# Side-chain preferences of a nanobody modelled against ApaG

A phenylalanine on a β-strand, the only large aromatic residue among valines, arginines and glutamates, distinguishes the site examined here. It belongs to the target, the bacterial Co2+/Mg2+ efflux protein ApaG. All structures and binding outcomes below were computed, and none was measured experimentally.

Target sequence: MSSSDSDKPSTVPDAMAIHVRPEYAAEHSDPAAWRYVFVYHITIENVGTETAQLFWRHWLIHDPVAGDQEVEGAGVVGQSPVLRPGDSHRYNSFCVLRGPTGHMEGFYHFRRQDGSVFRASIPRFHFNAPPEAVGMLFN

Starting nanobody: QVQLVETGGGLVQPGGSLRLSCTASGFDFILYDMTWYRQAPGKQRELVAVIDILGLGTNYTDSVRGRFTISRDNTKNMVYLQMNSLKPEDTAVYYCNVDGGSSWGQGTQVTVSS

Co-folded model of the target and the binder:
């Protein structure tokens, strides 16, 4: 629980519950131009016993057409929320792929009040444009 | 190679306005959220504003909210910062970047002095 470095695989539940709901944003997409826009809605809940501040994010993005991307930086959409036990933070953001499918995964980094740091894993989630968006073949 | 070129800085009186521009190249601009940062002498670089890939979602640090507006033009690979009601504490070198990026331009100096 009071690890100084990282969120590691274990039988102990994570301190942060991270829920992601991806969806295709047809109104912002243009498949004819290889532009597939997805929105992802994130809820981060502190299910642990200690207050912690999200201060860093690290995304791994797989686009089978454009290749892999890695994005990291301070906070989430300009915010570094402080989460007390039971607090939640929600936000959404967009991802543009050049293909109709792909996935994201990564980590949030948190700092506790005592200054120790831990990571919360963001499980891989998938983007899928619906069949009509893919420019289905004739026949 | 990522290249970021900031322009539009200058000397301005308190209460004045400036519009900063950033030209981005060397990456697929429309795939990335964009940011403005600033750095005053002897201080750490701080986030000022962020804009999502579509220009629909924005956020600002508290000290500039309501005074600064970030925008982008995806057809020109440009991001802008409209700075109104400038105060002496806004004096800094301003940098744009890809959100999460580690490559920096030279920045553009903004000086607000009476």
């Amino acid at each position: 629980m009071s690890s100084s470095d990282s969120d590691k695989p274990s039988t102990v539940p994570d301190a942060m519950a991270i829920h992601v709901r991806p969806e295709y944003a047809a109104e912002h997409s243009d498949p004819a131009a290889w532009r597939y826009v997805f929105v992802y809605h994130i809820t981060i809940e502190n299910v642990g016993t200690e207050t912690a501040q999200l201060f860093w994010r690290h995304w791994l993005i797989h686009d089978p057409v454009a290749g892999d991307q890695e994005v990291e930086g301070a906070g989430v959409v300009g915010q570094s929320p402080v989460l007390r036990p039971g607090d939640s933070h929600r936000y959404n953001s967009f991802c543009v792929l050049r293909g109709p499918t792909g996935h994201m995964e990564g980590f949030y980094h948190f700092r506790r009040q005592d200054g120790s740091v831990f990571r919360a894993s963001i499980p891989r989630f998938h983007f899928n444009a619906p069949p009509e968006a893919v420019g289905m073949l004739f026949n | 190679q990522v290249q970021l070129v900031e322009t539009g800085g200058g000397l301005v009186q308190p209460g004045g306005s400036l519009r900063l521009s950033c030209t981005a190249s060397g990456f697929d601009f429309i795939l990335y959220d964009m940011t403005w940062y600033r750095q005053a002498p002897g201080k750490q670089r701080e986030l000022v504003a962020v804009i999502d890939i579509l220009g629909l979602g924005t956020n600002y640090t508290d000290s500039v909210r309501g005074r600064f507006t970030i925008s982008r033009d995806n057809t020109k690979n440009m991001v802008y910062l409209q700075m109104n009601s400038l105060k002496p504490e806004d004096t800094a070198v301003y940098y744009c970047n890809v959100d999460g990026g580690s490559s920096w331009g030279q920045g553009t100096q903004v000086t607000v002095s009476s």

Each trial mutated the template, meaning the best design up to that point. The first template was the starting nanobody, which could not be placed reliably on ApaG.

## 1. L56W

The CDR2 mutation L56W scored below the template. Neither design had a dependable binding mode, so no contact could explain why the bulkier tryptophan fared worse. The binder kept Leu56.

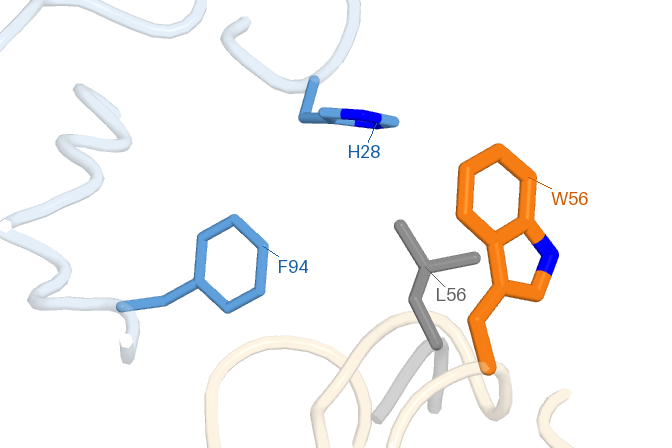
L56W with target His28 and Phe94, showing the old side chain in gray, the new one in orange and the target's residues in blue. In every panel, a dashed line is a polar contact in that particular model; the text goes by what most predictions agree on, which may be fewer bonds.

## 2. Y32F + D52E + G100V

Y32F + D52E + G100V, one mutation in each CDR, brought a large predicted gain and became the template. The nanobody now adopted a well-defined pose. Its Phe32 lay against target Gln69 and Val71, while its Glu52 met target Val77, Ser93 and Phe94 and hydrogen-bonded to the serine. Binder Val100 only grazed target Glu70 and Val71.

Removing the tyrosine hydroxyl may have suited the partly nonpolar surface, and glutamate may have reached where aspartate could not. No single mutation could be credited, however.

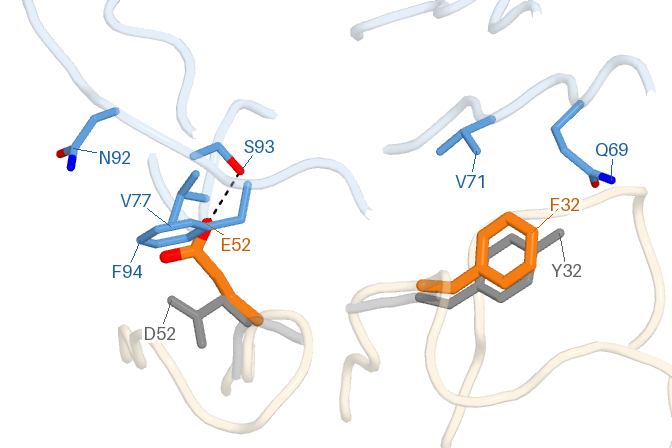
D52E and Y32F with target Gln69, Val71, Val77, Asn92, Ser93 and Phe94.

## 3. I30Y + F32E + V100Y

With I30Y + F32E + V100Y, the modelled interface deteriorated sharply. The pose became uncertain, whereas the template had held Ile30 against target Arg35 and Arg98, and Phe32 against target Gln69 and Val71. A charge beside that valine was plausibly costly, but either new tyrosine could also have been responsible.

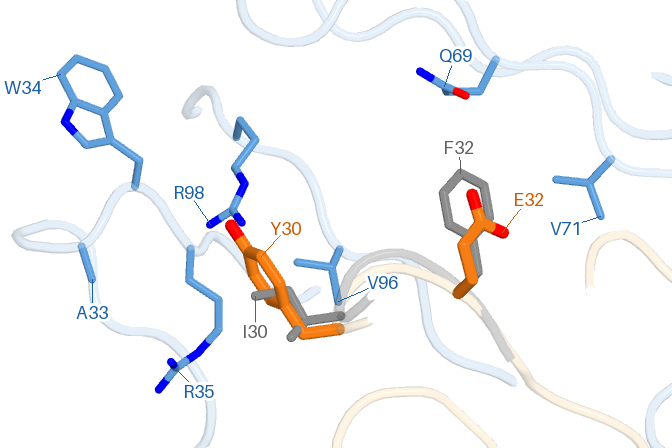
I30Y and F32E laid onto the template's pose, with target Arg35, Gln69, Val71, Val96 and Arg98 among the residues drawn.

## 4. D33E

D33E, in CDR1, left predicted binding essentially unchanged and was not adopted. Binder Asp33 had only brushed target Ser93, and the longer glutamate formed a salt bridge with target Arg57. The cost of desolvating and ordering the charged side chains may have cancelled their attraction.

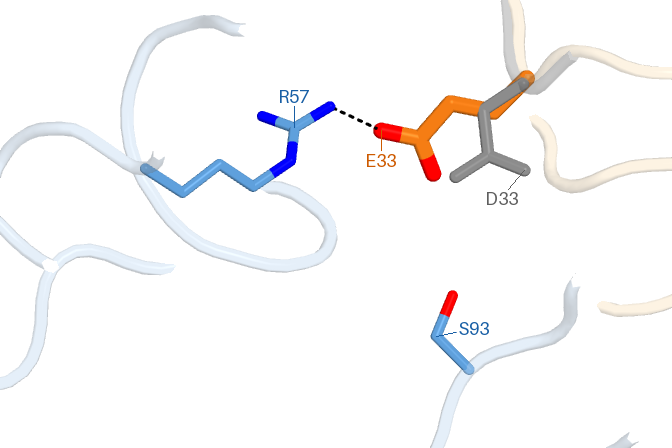
D33E with target Arg57 and Ser93.

## 5. I53P

I53P, in CDR2, improved the modelled interface and was carried forward. Binder Ile53 had rested on target Phe94 and Val96, whereas proline packed against Val96 alone. Since packing had not increased, the benefit may have come from a more compact residue or from proline's restraint of the loop backbone.

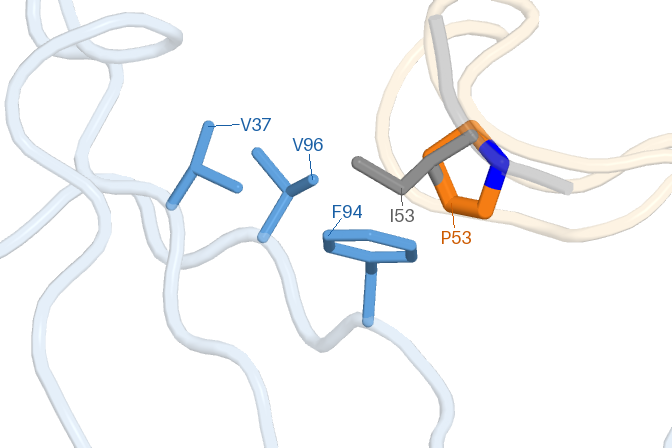
I53P with target Val37, Phe94 and Val96.

## 6. I30F

The I30F variant was predicted to bind much more weakly than the template. Binder Ile30 had lain against target Arg35 and Arg98, while phenylalanine kept Arg35 but exchanged Arg98 for Val96. Arginine's methylene groups offer a surface for aliphatic packing, and a broad ring perhaps fitted it poorly. The variant containing I30Y was consistent with this reading.

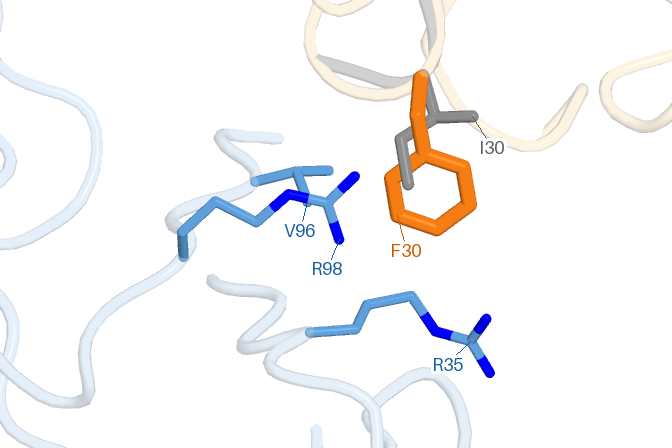
I30F with target Arg35, Val96 and Arg98.

## 7. L31T

L31T, in CDR1, produced a large predicted loss. Binder Leu31 had packed against target Val96 and Arg98, but the pose shifted and threonine merely skimmed target Glu70 and Val71. Binder Leu54 gained contact with target Val96, yet binder Asp28 lost its salt bridge to target Arg98, and binder Ile30 left both of its arginine partners. The small, polar threonine probably could not anchor the loop.

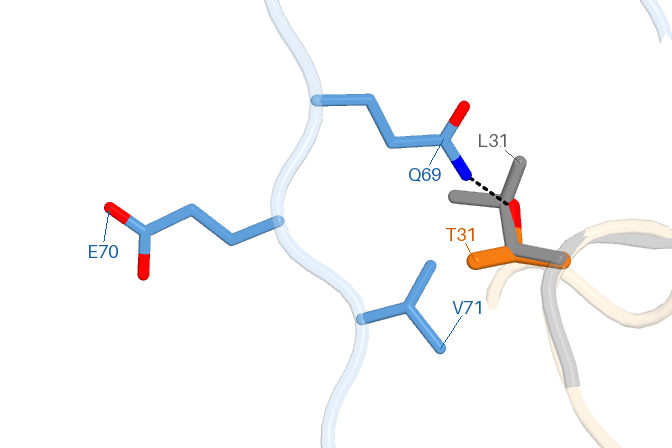
L31T with target Gln69, Glu70 and Val71, the old binder laid onto the new pose.

## 8. L31I

L31I scored about level with the template, which retained leucine. Isoleucine kept the contact with target Val96 but not with Arg98, and binder Ile30 again lost its packing on target Arg35 and Arg98. The contrast with threonine suggested that a hydrophobic side chain on Val96 mattered more than these arginine contacts.

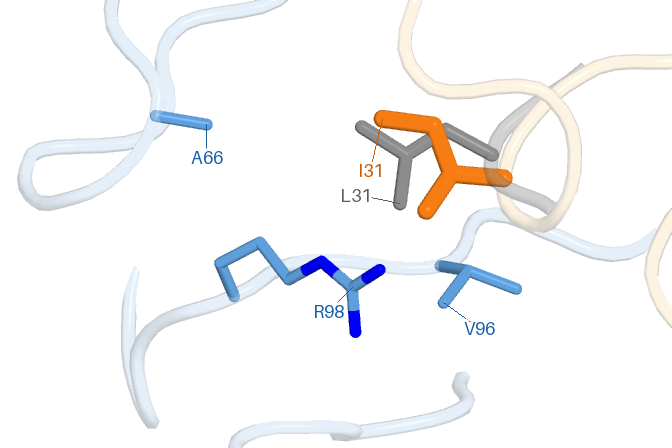
L31I with target Ala66, Val96 and Arg98.

## 9. D28Q

The CDR1 mutation D28Q scored far below the template. Binder Asp28 had formed a salt bridge with target Arg98, and with the longer, neutral glutamine no reliable pose remained. The charge pair thus appeared to help orient the nanobody.

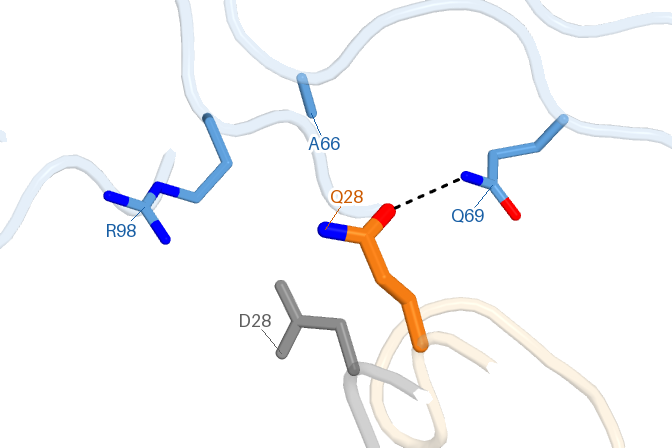
D28Q with target Ala66, Gln69 and Arg98.

## 10. L54Q

L54Q, in CDR2, led to a predicted loss. Binder Leu54 had leaned on target Arg35. In the variant's different pose, glutamine hydrogen-bonded to target Gln69 and to the backbone of target Val96, against which it also packed. These bonds belonged to another arrangement and apparently did not make up for the one that leucine supported.

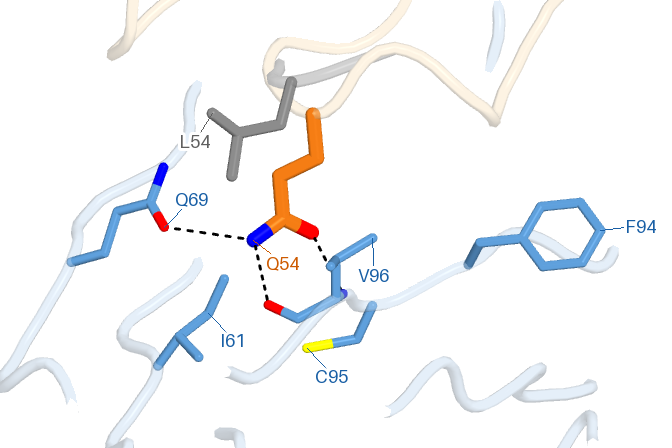
L54Q with target Ile61, Gln69, Phe94, Cys95 and Val96, the old binder laid onto the new pose.

## 11. D33Q

The D33Q variant was predicted to bind more tightly and became the template. Binder Asp33 had by now been lightly touching target Arg57, and glutamine made similarly faint contact with Arg57 and Val77. Elsewhere, binder Val50 gained packing on target Gly78, while binder Pro53 eased away from target Val96.

These contacts did not clearly explain the gain. Because the similarly sized glutamate had made no difference on an earlier template, removing the charge may have mattered more than adding length.

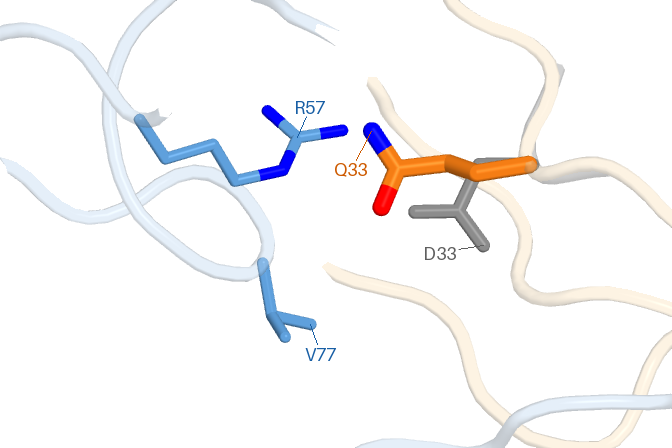
D33Q with target Arg57 and Val77.

## 12. D28V

D28V caused the modelled interface to deteriorate severely. Valine could not replace the salt bridge to target Arg98 and found no lasting contact of its own, and binder Ile30 came away from target Arg35 and Arg98. As with glutamine, the missing negative charge was the likely cause.

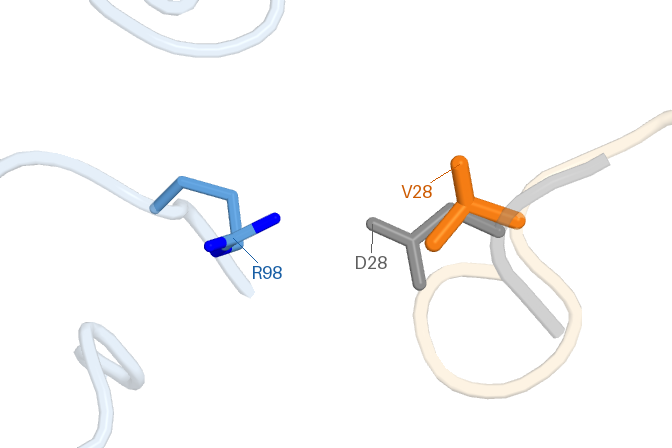
D28V with target Arg98.

## 13. D28E

D28E gave a predicted loss, though a smaller one than the neutral replacements had. The salt bridge to target Arg98 survived, but binder Ile30 lost its packing on target Arg35, as did binder Leu31 on target Arg98. Charge alone therefore seemed insufficient, and the extra methylene may have displaced the neighbouring part of CDR1.

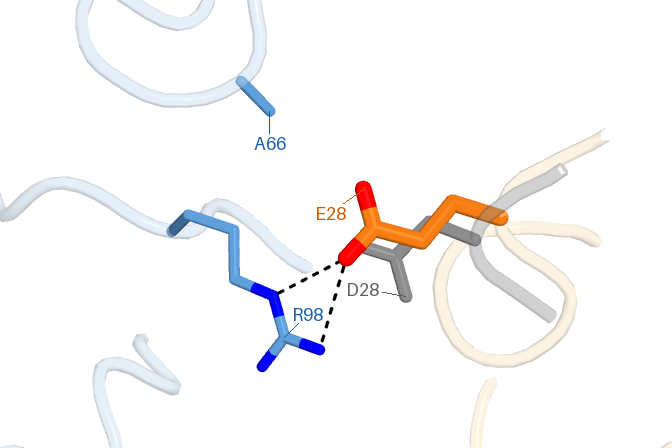
D28E with target Ala66 and Arg98.

## 14. E52Y

The nanobody carrying E52Y was predicted to bind more weakly. Tyrosine covered target Val77, Ser93 and Phe94 as glutamate had, but hydrogen-bonded to the backbone of target Asn92 instead of to Ser93. Binder Leu47 and Pro53 gained packing on target Ala74 and Phe94, respectively. Glutamate's charge or its bond to the serine was perhaps worth more than these additions.

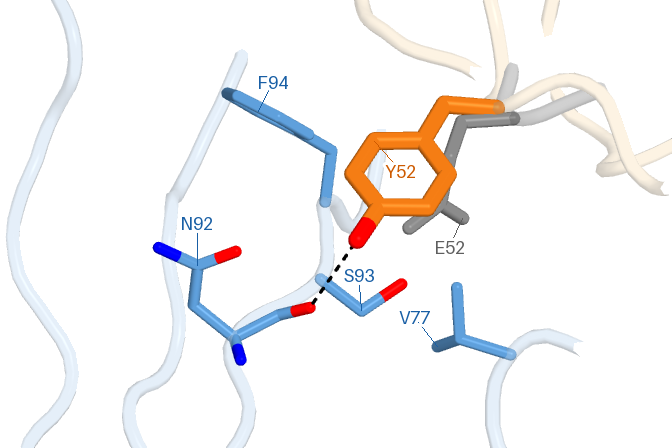
E52Y with target Val77, Asn92, Ser93 and Phe94.

## 15. P53L

P53L resulted in a large predicted loss. Binder Pro53 had made only glancing contact with target Phe94 and Val96, whereas leucine packed against both and against Cys95. Meanwhile, binder Ile30 parted from target Arg35 and Arg98, and binder Glu52 from target Val77. As isoleucine had also scored below proline, a larger or less constrained residue here probably disturbed the fit on either side.

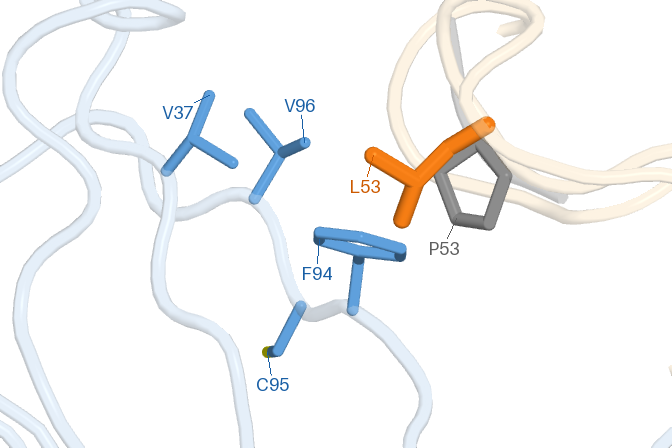
P53L with target Val37, Phe94, Cys95 and Val96.

## The resulting design

The best design came from trial 11. It carried Y32F + D33Q + D52E + I53P + G100V, scored far above the starting nanobody and had a confidently predicted interface.

Final sequence: QVQLVETGGGLVQPGGSLRLSCTASGFDFILFQMTWYRQAPGKQRELVAVIEPLGLGTNYTDSVRGRFTISRDNTKNMVYLQMNSLKPEDTAVYYCNVDVGSSWGQGTQVTVSS

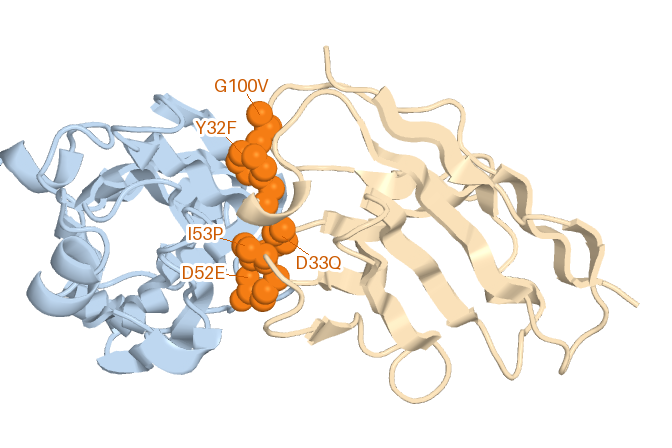
The final complex, with ApaG in pale blue, the nanobody in pale orange and the side chains that differ from the start as orange spheres.

## What the predictions favored against ApaG

In CDR1, the predictions favored a short acidic side chain at binder position 28, paired with target Arg98, and a hydrophobic run beyond it. That run placed isoleucine at 30 against target Arg35 and Arg98, leucine or isoleucine at 31 on target Val96, and phenylalanine at 32 on target Gln69 and Val71, although position 32 was never varied alone. At 33, neutral glutamine was preferred to aspartate.

In CDR2, they favored glutamate at 52, bonded to target Ser93 and lying against Phe94, with proline at 53 and leucine at 54 on target Arg35 and Val96. Binder Leu56 met target His28 and Phe94, but was challenged only before a pose had emerged.

Several contacts were never varied. Binder Leu47, Val50 and Asn59 covered the target's Val77–Gly78 loop, and binder Asp99 formed a salt bridge with target Arg57 and a backbone hydrogen bond with target Glu72.

The predictions disfavored neutralizing or lengthening binder position 28, an aromatic ring at 30 or 52, a polar residue at 31 or 54, and a large aliphatic residue at 53. Extra contacts at one position did not reliably improve predicted binding, especially when the surrounding interface moved to accommodate them.